Q: The target is a thioesterase from Candidatus Rokubacteria bacterium, possibly a single domain of it.

Target sequence: MTEPSFPGLVPGLRGERKAMVTRSMATTHAGGSGVLMAAWMILEMELTAQDSTQRFLPEGYTTVGYEICVRHRRPTPVGESFVTRTELLEVDGRKLLFRVEAHNPRELIGEGTLRRTIVRQGRLG

Starting binder: DDNTITIRRLSDNVYEIIQVDEGITYYFLLRKEGDLLKIKYGSSNNDEEQEITVRLDDEDEIEEALEEILESYGPDIVGVVMLVIYSMKQ

A model of the two together, with the target as the first chain:
């Protein structure tokens, strides 16, 4: 049996998503009216990477995350936007390595690496 | 040092979460066993490791476990733990 191949799934692929910080995405632990929680930044990074490669996968395939390592450096208040950017760095069979970054309108707020693997989707209800 | 969060899926049923914040390492090991979720957690500045067992299909038990963890840990890392739990529910 021939191993599946994914034409066009090569290093250099980029993804980008923009999101607005809502109160449900925020914590007041740092004081004030609320700032973006790391969990939501991480979710946006995962979604951005997933979206950036999906069109290169055959029907019935997707990616799932298995490692993310990030720093959350700077706050982003409720009501501000942030942009998540990803770059595919390595493809090793079904395993993908991404660089991930997030920026608010002023500066880099988070950065790191994300590893995802290509899987065949099961039937979803 | 910067607030670093690492999440690893060690297997289909096991996730590890590590936060390093100001030299302290906080760790969580989440293990799914059938309908049960075991959450083992601790930190580098405390000898006592904790373990909570909840049913994955019981939102009240999950919420109570998160509230107990929140007594010792900040809401940011608890939010990450919650994210992982929901990914494990399928």
């Amino acid at each position: 049996m021939t191993e599946p191949s994914f034409p066009g799934l090569v290093p250099g692929l980029r993804g980008e998503r923009k999101a607005m910080v809502t109160r449900s995405m925020a914590t007041t632990h740092a004081g004030g009216s609320g700032v973006l929680m790391a969990a939501w930044m991480i979710l946006e990074m995962e979604l951005t990477a997933q979206d950036s490669t999906q069109r290169f996968l055959p029907e019935g395939y997707t990616t799932v995350g298995y490692e993310i390592c990030v720093r959350h450096r700077r706050p982003t208040p409720v009501g501000e936007s942030f942009v998540t950017r990803t770059e595919l760095l390595e493809v090793d069979g079904r395993k993908l390595l991404f660089r991930v970054e997030a920026h608010n309108p002023r500066e880099l707020i988070g950065e790191g690496t994300l590893r995802r693997t290509i899987v065949r989707q099961g039937r979803l209800g | 040092d910067d607030n670093t969060i690492t999440i690893r899926r060690l297997s289909d049923n096991v996730y590890e979460i590590i936060q390093v914040d100001e030299g302290i390492t906080y760790y969580f090991l989440l293990r799914k066993e059938g309908d049960l979720l075991k959450i083992k957690y601790g930190s580098s500045n405390n000898d006592e490791e904790q373990e909570i067992t909840v049913r994955l299909d019981d939102e009240d038990e999950i919420e109570e476990a998160l509230e107990e963890i929140l007594e010792s840990y900040g809401p940011d890392i608890v939010g990450v733990v919650m994210l992982v739990i929901y990914s494990m529910k399928q």

A: All structures and binding effects discussed here are computed, and none is measured.

Q: The first step makes the replacements R8E, R9V and P75V in the binder. What happens?

A: Predicted affinity falls sharply, and the variant has no reliable pose. In the parent, here the starting design, Arg8 forms a salt bridge with the target's Glu67, Arg9 lies against its Tyr66, and Pro75 touches its His29. A glutamate facing Glu67 would turn attraction into repulsion, a plausible cause, though the replacements cannot be judged separately.

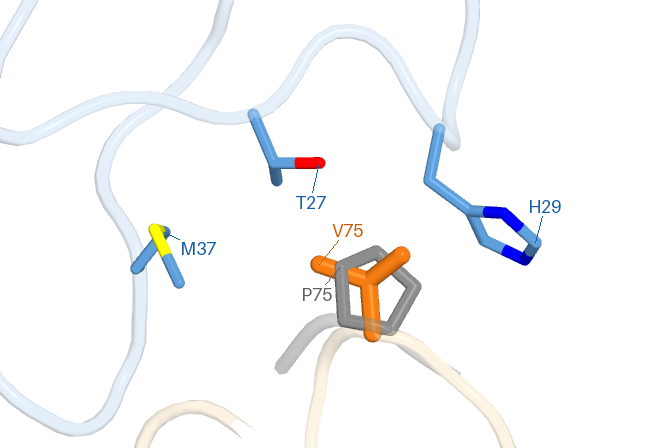
P75V is laid onto the earlier design's pose near Thr27, His29 and Met37, with the old side chain gray, the new one orange and target residues blue. Here and below, any dashes link polar atoms that lie close in one sampled model; the discussion ignores those that don't recur across predictions.

Q: What about D2E, N3D, I5V and G79A?

A: They are predicted to be helpful, and this variant becomes the parent. In the binder's first strand, Asp3 and Val5 keep the backbone hydrogen bonds to the target's His72 and Val70, and Val5 gains contact with its Ile42. In the second helix, the methyl group added by Ala79 reaches the target's Met37.

Binder Glu2 rests against the target's Arg71 and forms a salt bridge with it, whereas Asp2 paired with Arg73 too. Binder Thr4 also settles against Arg71, while Ile7 loses the target's Ile42 and Asp76 loses its Ala38. The new nonpolar packing may outweigh these losses, but no single replacement can take the credit.

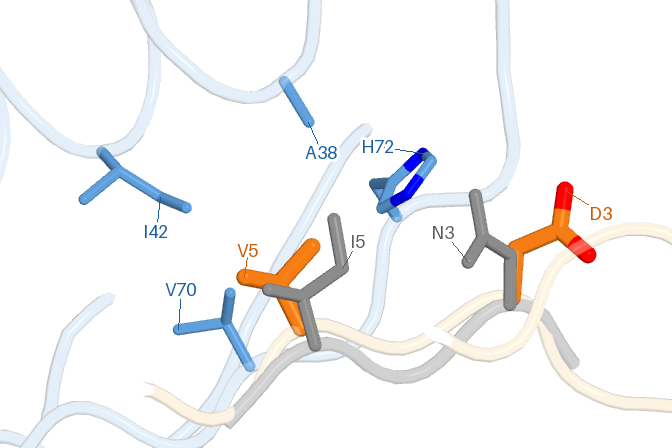
I5V and N3D are shown with the target's Ala38, Ile42, Val70 and His72.

Q: How does the new parent take T4I, L70F, A79M and V80A?

A: Predicted affinity drops steeply, with no dependable model of the complex. The parent's Thr4, Ala79 and Val80 touch the target's Arg71, Met37 and Ala39, respectively, while Leu70 has no steady contact. Methionine may crowd the space that alanine fills, and shrinking Val80 may leave a gap.

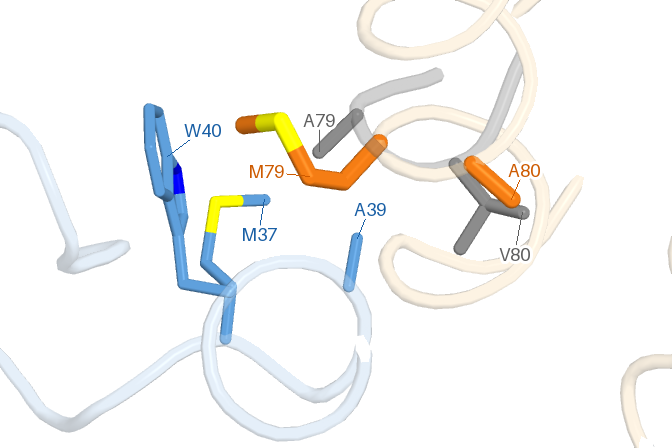
A79M and V80A appear beside the target's Met37, Ala39 and Trp40.

Q: And E2M, T6S and L70Y?

A: These are predicted to be harmful. Binder Met2 lies along the target's Arg71 and Arg73 but has no charge to form a salt bridge, which may explain the decline. Binder position 6 still only grazes the target and position 70 stays clear of it, while Pro75 loses its contact with the target's Thr27.

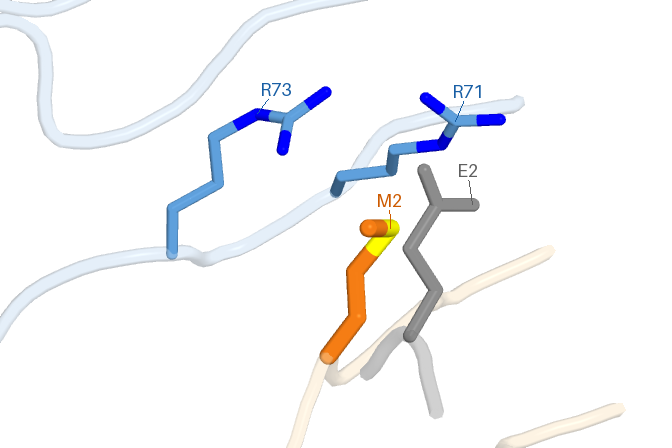
E2M is drawn with the target's Arg71 and Arg73.

Q: What comes of E2N, A79M and V80R?

A: Predicted affinity decreases greatly, and the binder cannot be placed with confidence. Asparagine removes the charge that paired with the target's Arg71. The other replacements put long side chains, one of them charged, where small nonpolar ones met the target's Met37 and Ala39, so crowding is a reasonable suspicion.

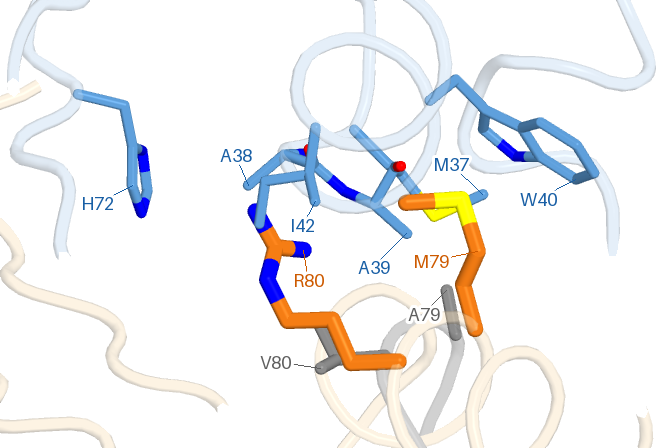
A79M and V80R are laid onto the earlier design's pose among the target's Met37, Ala38, Ala39, Trp40, Ile42 and His72.

Q: Suppose the step is T6K, I7M and L83M.

A: That is predicted to be very harmful, leaving the pose uncertain. The parent's Ile7 packs against the target's Ile68 and hydrogen-bonds to its backbone, Leu83 meets its Ala39 and Leu43, and Thr6 brushes its Cys69. Threonine and isoleucine branch near the backbone and favor strands, so losing both might loosen the strand pairing.

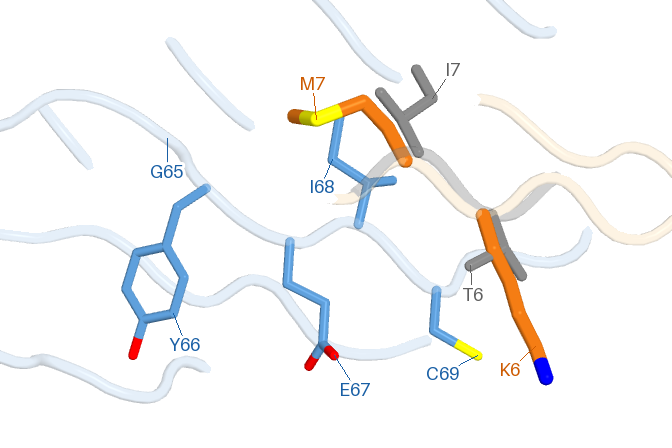
I7M and T6K are shown along the target's Gly65, Tyr66, Glu67, Ile68 and Cys69.

Q: What do I7G, R9F, A79G and M82K do?

A: Predicted affinity falls a long way, and no trustworthy pose emerges. The glycines remove the side chains that touched the target's Ile68 and Met37, and probably make both strand and helix more flexible. Binder Phe9 replaces the arginine on the target's Tyr66, and Lys82 brings a charge near its Trp40, with effects that cannot be separated.

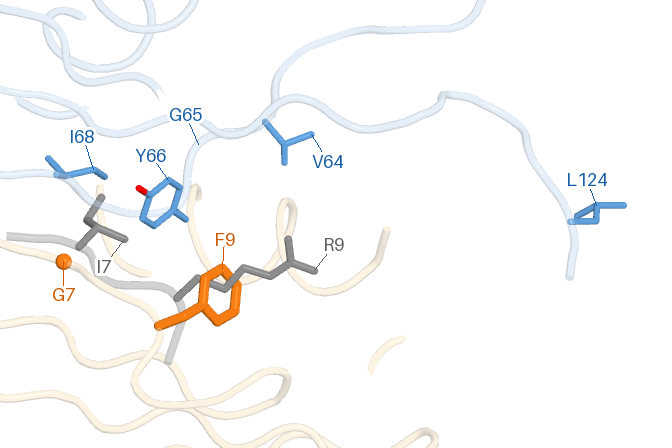
I7G and R9F appear with the target's Val64, Gly65, Tyr66, Ile68 and Leu124.

Q: How about E2R, I7V and P75M?

A: The combination is predicted to be strongly harmful, and its placement is unresolved. Binder Arg2 would face the like-charged target Arg71, where glutamate formed a salt bridge. Valine shortens the side chain resting on the target's Ile68, and methionine replaces the rigid proline beside its Thr27. Repulsion is a likely contributor.

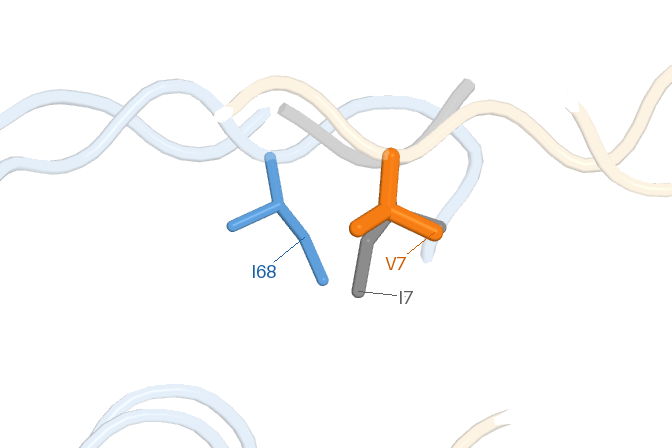
I7V is drawn next to the target's Ile68.

Q: What follows from V5A, T6N, M82R and L83A?

A: A large decrease in predicted affinity follows, without a credible pose. The alanines trim the binder's Val5, which touched the target's Ile42, and Leu83, which touched its Ala39 and Leu43. That could leave this nonpolar patch poorly covered. Binder Thr6 and Met82 made only glancing contacts in the parent.

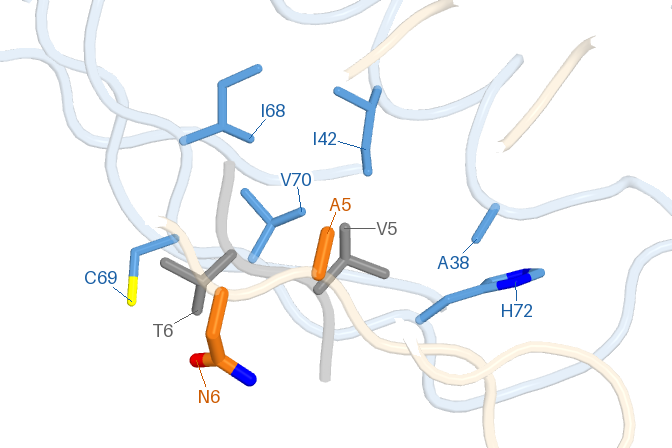
V5A and T6N are shown with the target's Ala38, Ile42, Ile68, Cys69, Val70 and His72.

Q: And if the replacements are E2R, T6Y, V80D and Q90M?

A: Predicted affinity plunges, and the binding arrangement is again uncertain. Besides reversing the charge facing the target's Arg71, this step puts aspartate where the binder's Val80 met the target's Ala39. Burying a charge against a methyl group is usually costly. The parent's Thr6 and Gln90 only skim the target.

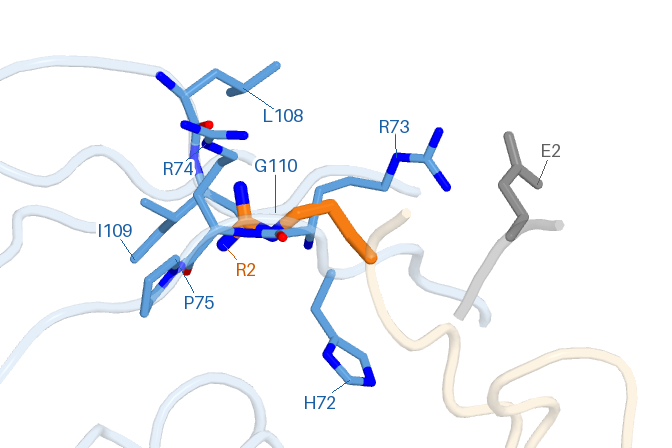
E2R is laid onto the earlier design's pose with the target's His72, Arg73, Arg74, Pro75, Leu108, Ile109 and Gly110.

Q: Where do D1N, E2K and I7F lead?

A: They are predicted to be highly harmful, with no convincing pose. Binder Asp1 had no lasting contact to lose. Lysine, however, brings a positive charge toward the target's Arg71, and a phenyl ring may fit poorly where isoleucine met its Ile68.

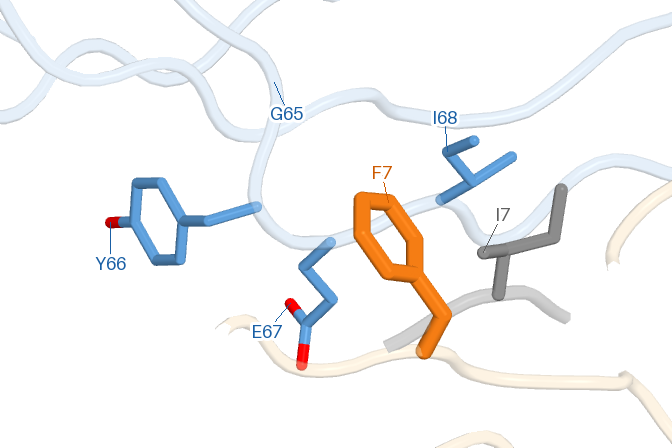
I7F appears beside the target's Gly65, Tyr66, Glu67 and Ile68.

Q: What is the effect of D1Q, T4I and T6I?

A: They are predicted to be harmless, with no clear gain, so the parent stays. Binder Ile6 now packs against the target's Cys69, but Ile4 only brushes its Arg71, where threonine sat more closely, and Gln1 grazes its Arg73. These shifts may cancel, and isoleucine preserves the branching that suits a strand. This also suggests that T4I alone does not explain the decline in the third step.

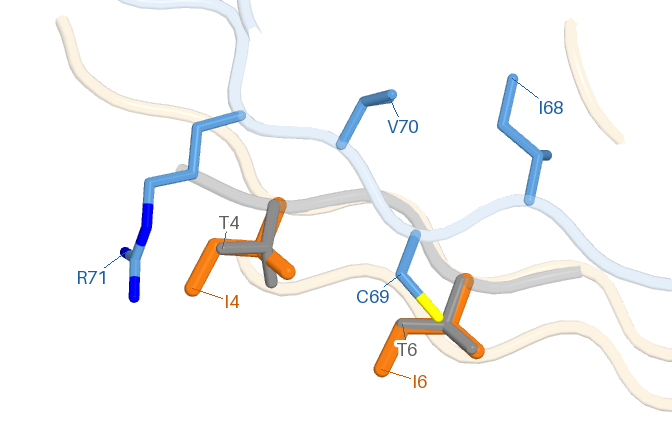
T4I and T6I are drawn along the target's Ile68, Cys69, Val70 and Arg71.

Q: How do E2F, I7F, A79T and L83M fare?

A: Predicted affinity decreases sharply, and the complex has no settled pose. The binder gives up the charge facing the target's Arg71, enlarges the side chains against its Ile68 and Met37, and reshapes the one against its Leu43. Any of these could contribute.

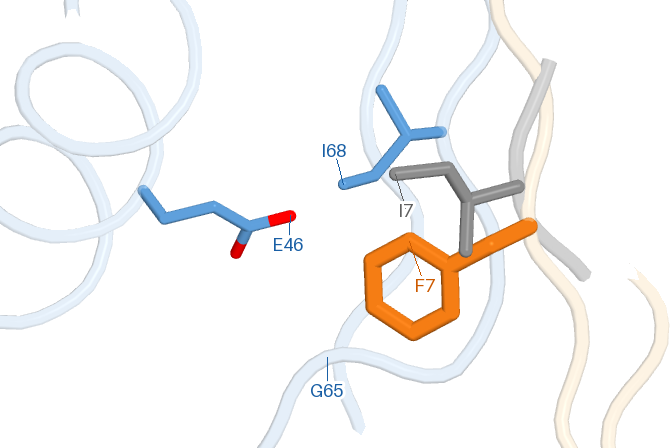
I7F is shown with the target's Glu46, Gly65 and Ile68.

Q: What about R9Y, P75A, D76E and L83F?

A: Predicted affinity falls. Binder Tyr9 keeps both the backbone hydrogen bond and the packing with the target's Tyr66. Binder Glu76 reaches the target's Met37 and hydrogen-bonds to its Ala38 backbone, while Phe83 trades the target's Ala39 for Ile42 and Ile68, keeping Leu43. Binder Ala75 has only a faint touch on the target's Thr27, where proline packed. With so much retained or gained, the contacts do not readily explain the result.

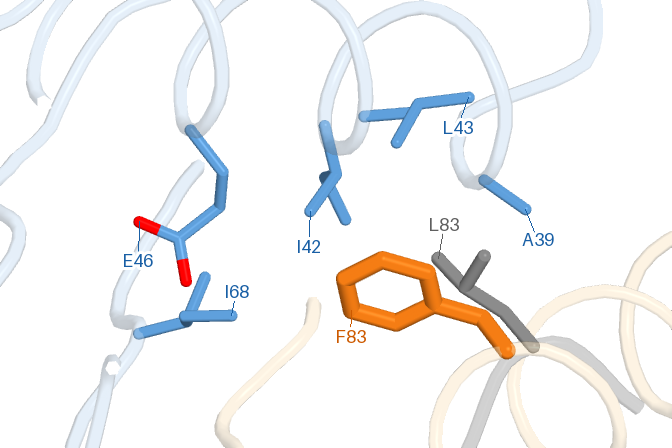
L83F appears among the target's Ala39, Ile42, Leu43, Glu46 and Ile68.

Q: What happens with D12E, Y15W and L70G?

A: Predicted affinity rises, and this variant becomes the parent. Binder Trp15, in the second strand, packs against the target's Tyr66, which Tyr15 did not steadily reach. Binder Asp76 gains packing with the target's Thr27 and Met37 as Pro75 eases away from Thr27. Binder positions 12 and 70 have no steady target contact before or after. The larger aromatic ring is the most direct explanation, although indirect effects from the other replacements remain possible.

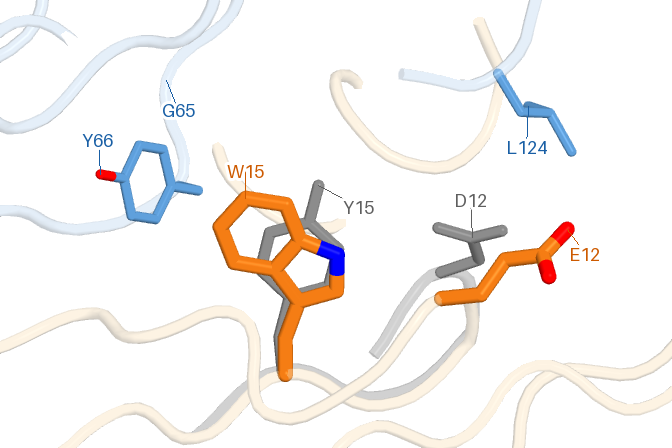
Y15W and D12E are drawn with the target's Gly65, Tyr66 and Leu124.

Q: And R9K, L36K and E59D on that parent?

A: Predicted affinity is essentially unchanged, and the parent is retained. Binder Lys9 makes the same backbone hydrogen bond and packing with the target's Tyr66 as arginine, probably because both offer a long, flexible chain. Binder positions 36 and 59 remain without steady target contact.

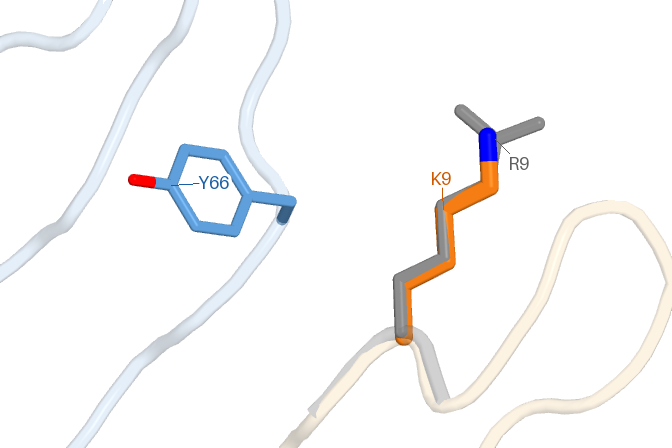
R9K is shown against the target's Tyr66.

Q: What do D3W, W15V and P75T bring?

A: They are predicted to be harmful. Binder Trp3 keeps the backbone hydrogen bond to the target's His72 and adds packing there and on its Ala38, but Val15 no longer reaches its Tyr66. Position 75 stays marginal. Elsewhere, binder Thr6 gains the target's Cys69 and Asp76 bonds to its Ala38 backbone, while Val5 loses the target's Ile42 and Asp76 its Thr27. The decline fits a useful role for the binder's Trp15 without proving it.

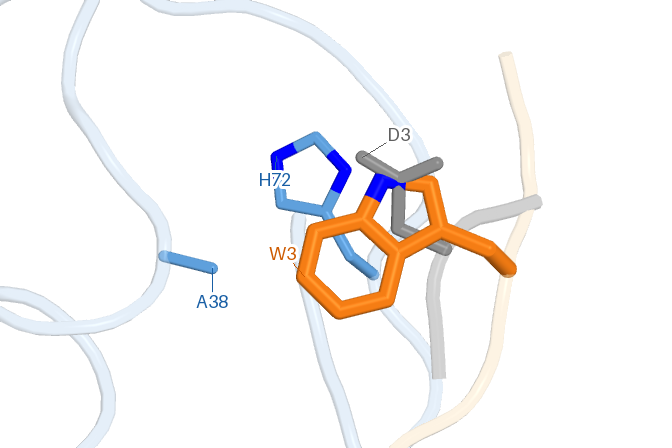
D3W appears beside the target's Ala38 and His72.

Q: Which design is best overall?

A: It is the parent carrying D2E, N3D, I5V, G79A, D12E, Y15W and L70G. Its predicted affinity is far above that of the start, and its modelled interface is confident.

Final binder: DEDTVTIRRLSENVWEIIQVDEGITYYFLLRKEGDLLKIKYGSSNNDEEQEITVRLDDEDEIEEALEEIGESYGPDIVAVVMLVIYSMKQ

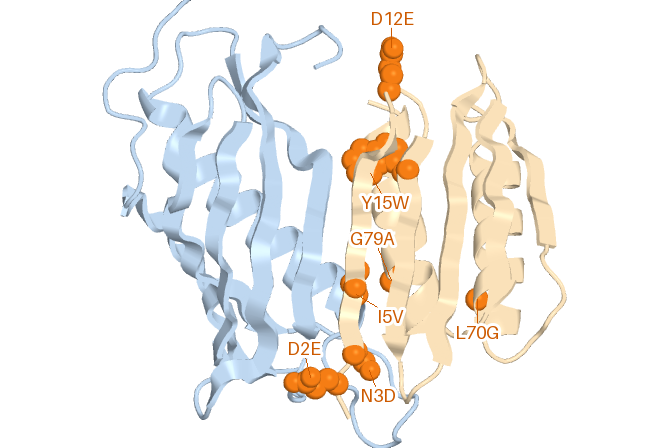
The whole final complex shows the target in pale blue, the binder in pale orange and the side chains that differ from the start as orange spheres.

Q: What does this target want from a binder?

A: The predictions favor a strand paired with the target's own, with binder positions 3, 5, 7 and 9 hydrogen-bonding to the backbone of the target's His72, Val70, Ile68 and Tyr66. Along it, they favor branched nonpolar side chains at 5 and 7, against the target's Ile42 and Ile68. They also favor complementary charges: Glu2, which reaches both the target's Arg71 and Arg73 in the final model, and Arg8 opposite its Glu67. The target's Tyr66 is well served by arginine or lysine at binder position 9 and tryptophan at 15.

On the binder's second helix, the preferred set is Asp76 by the target's Thr27 and Met37, a small Ala79 on Met37, nonpolar Val80 and Leu83 on Ala39, and Met82 on Trp40.

The predictions argue against losing or reversing the charges at binder positions 2 and 8, replacing Ile7, enlarging Ala79, putting a charge at 80, or trimming the nonpolar contacts. Because the replacements all come in groups, these are patterns across variants, and the share of each position remains uncertain.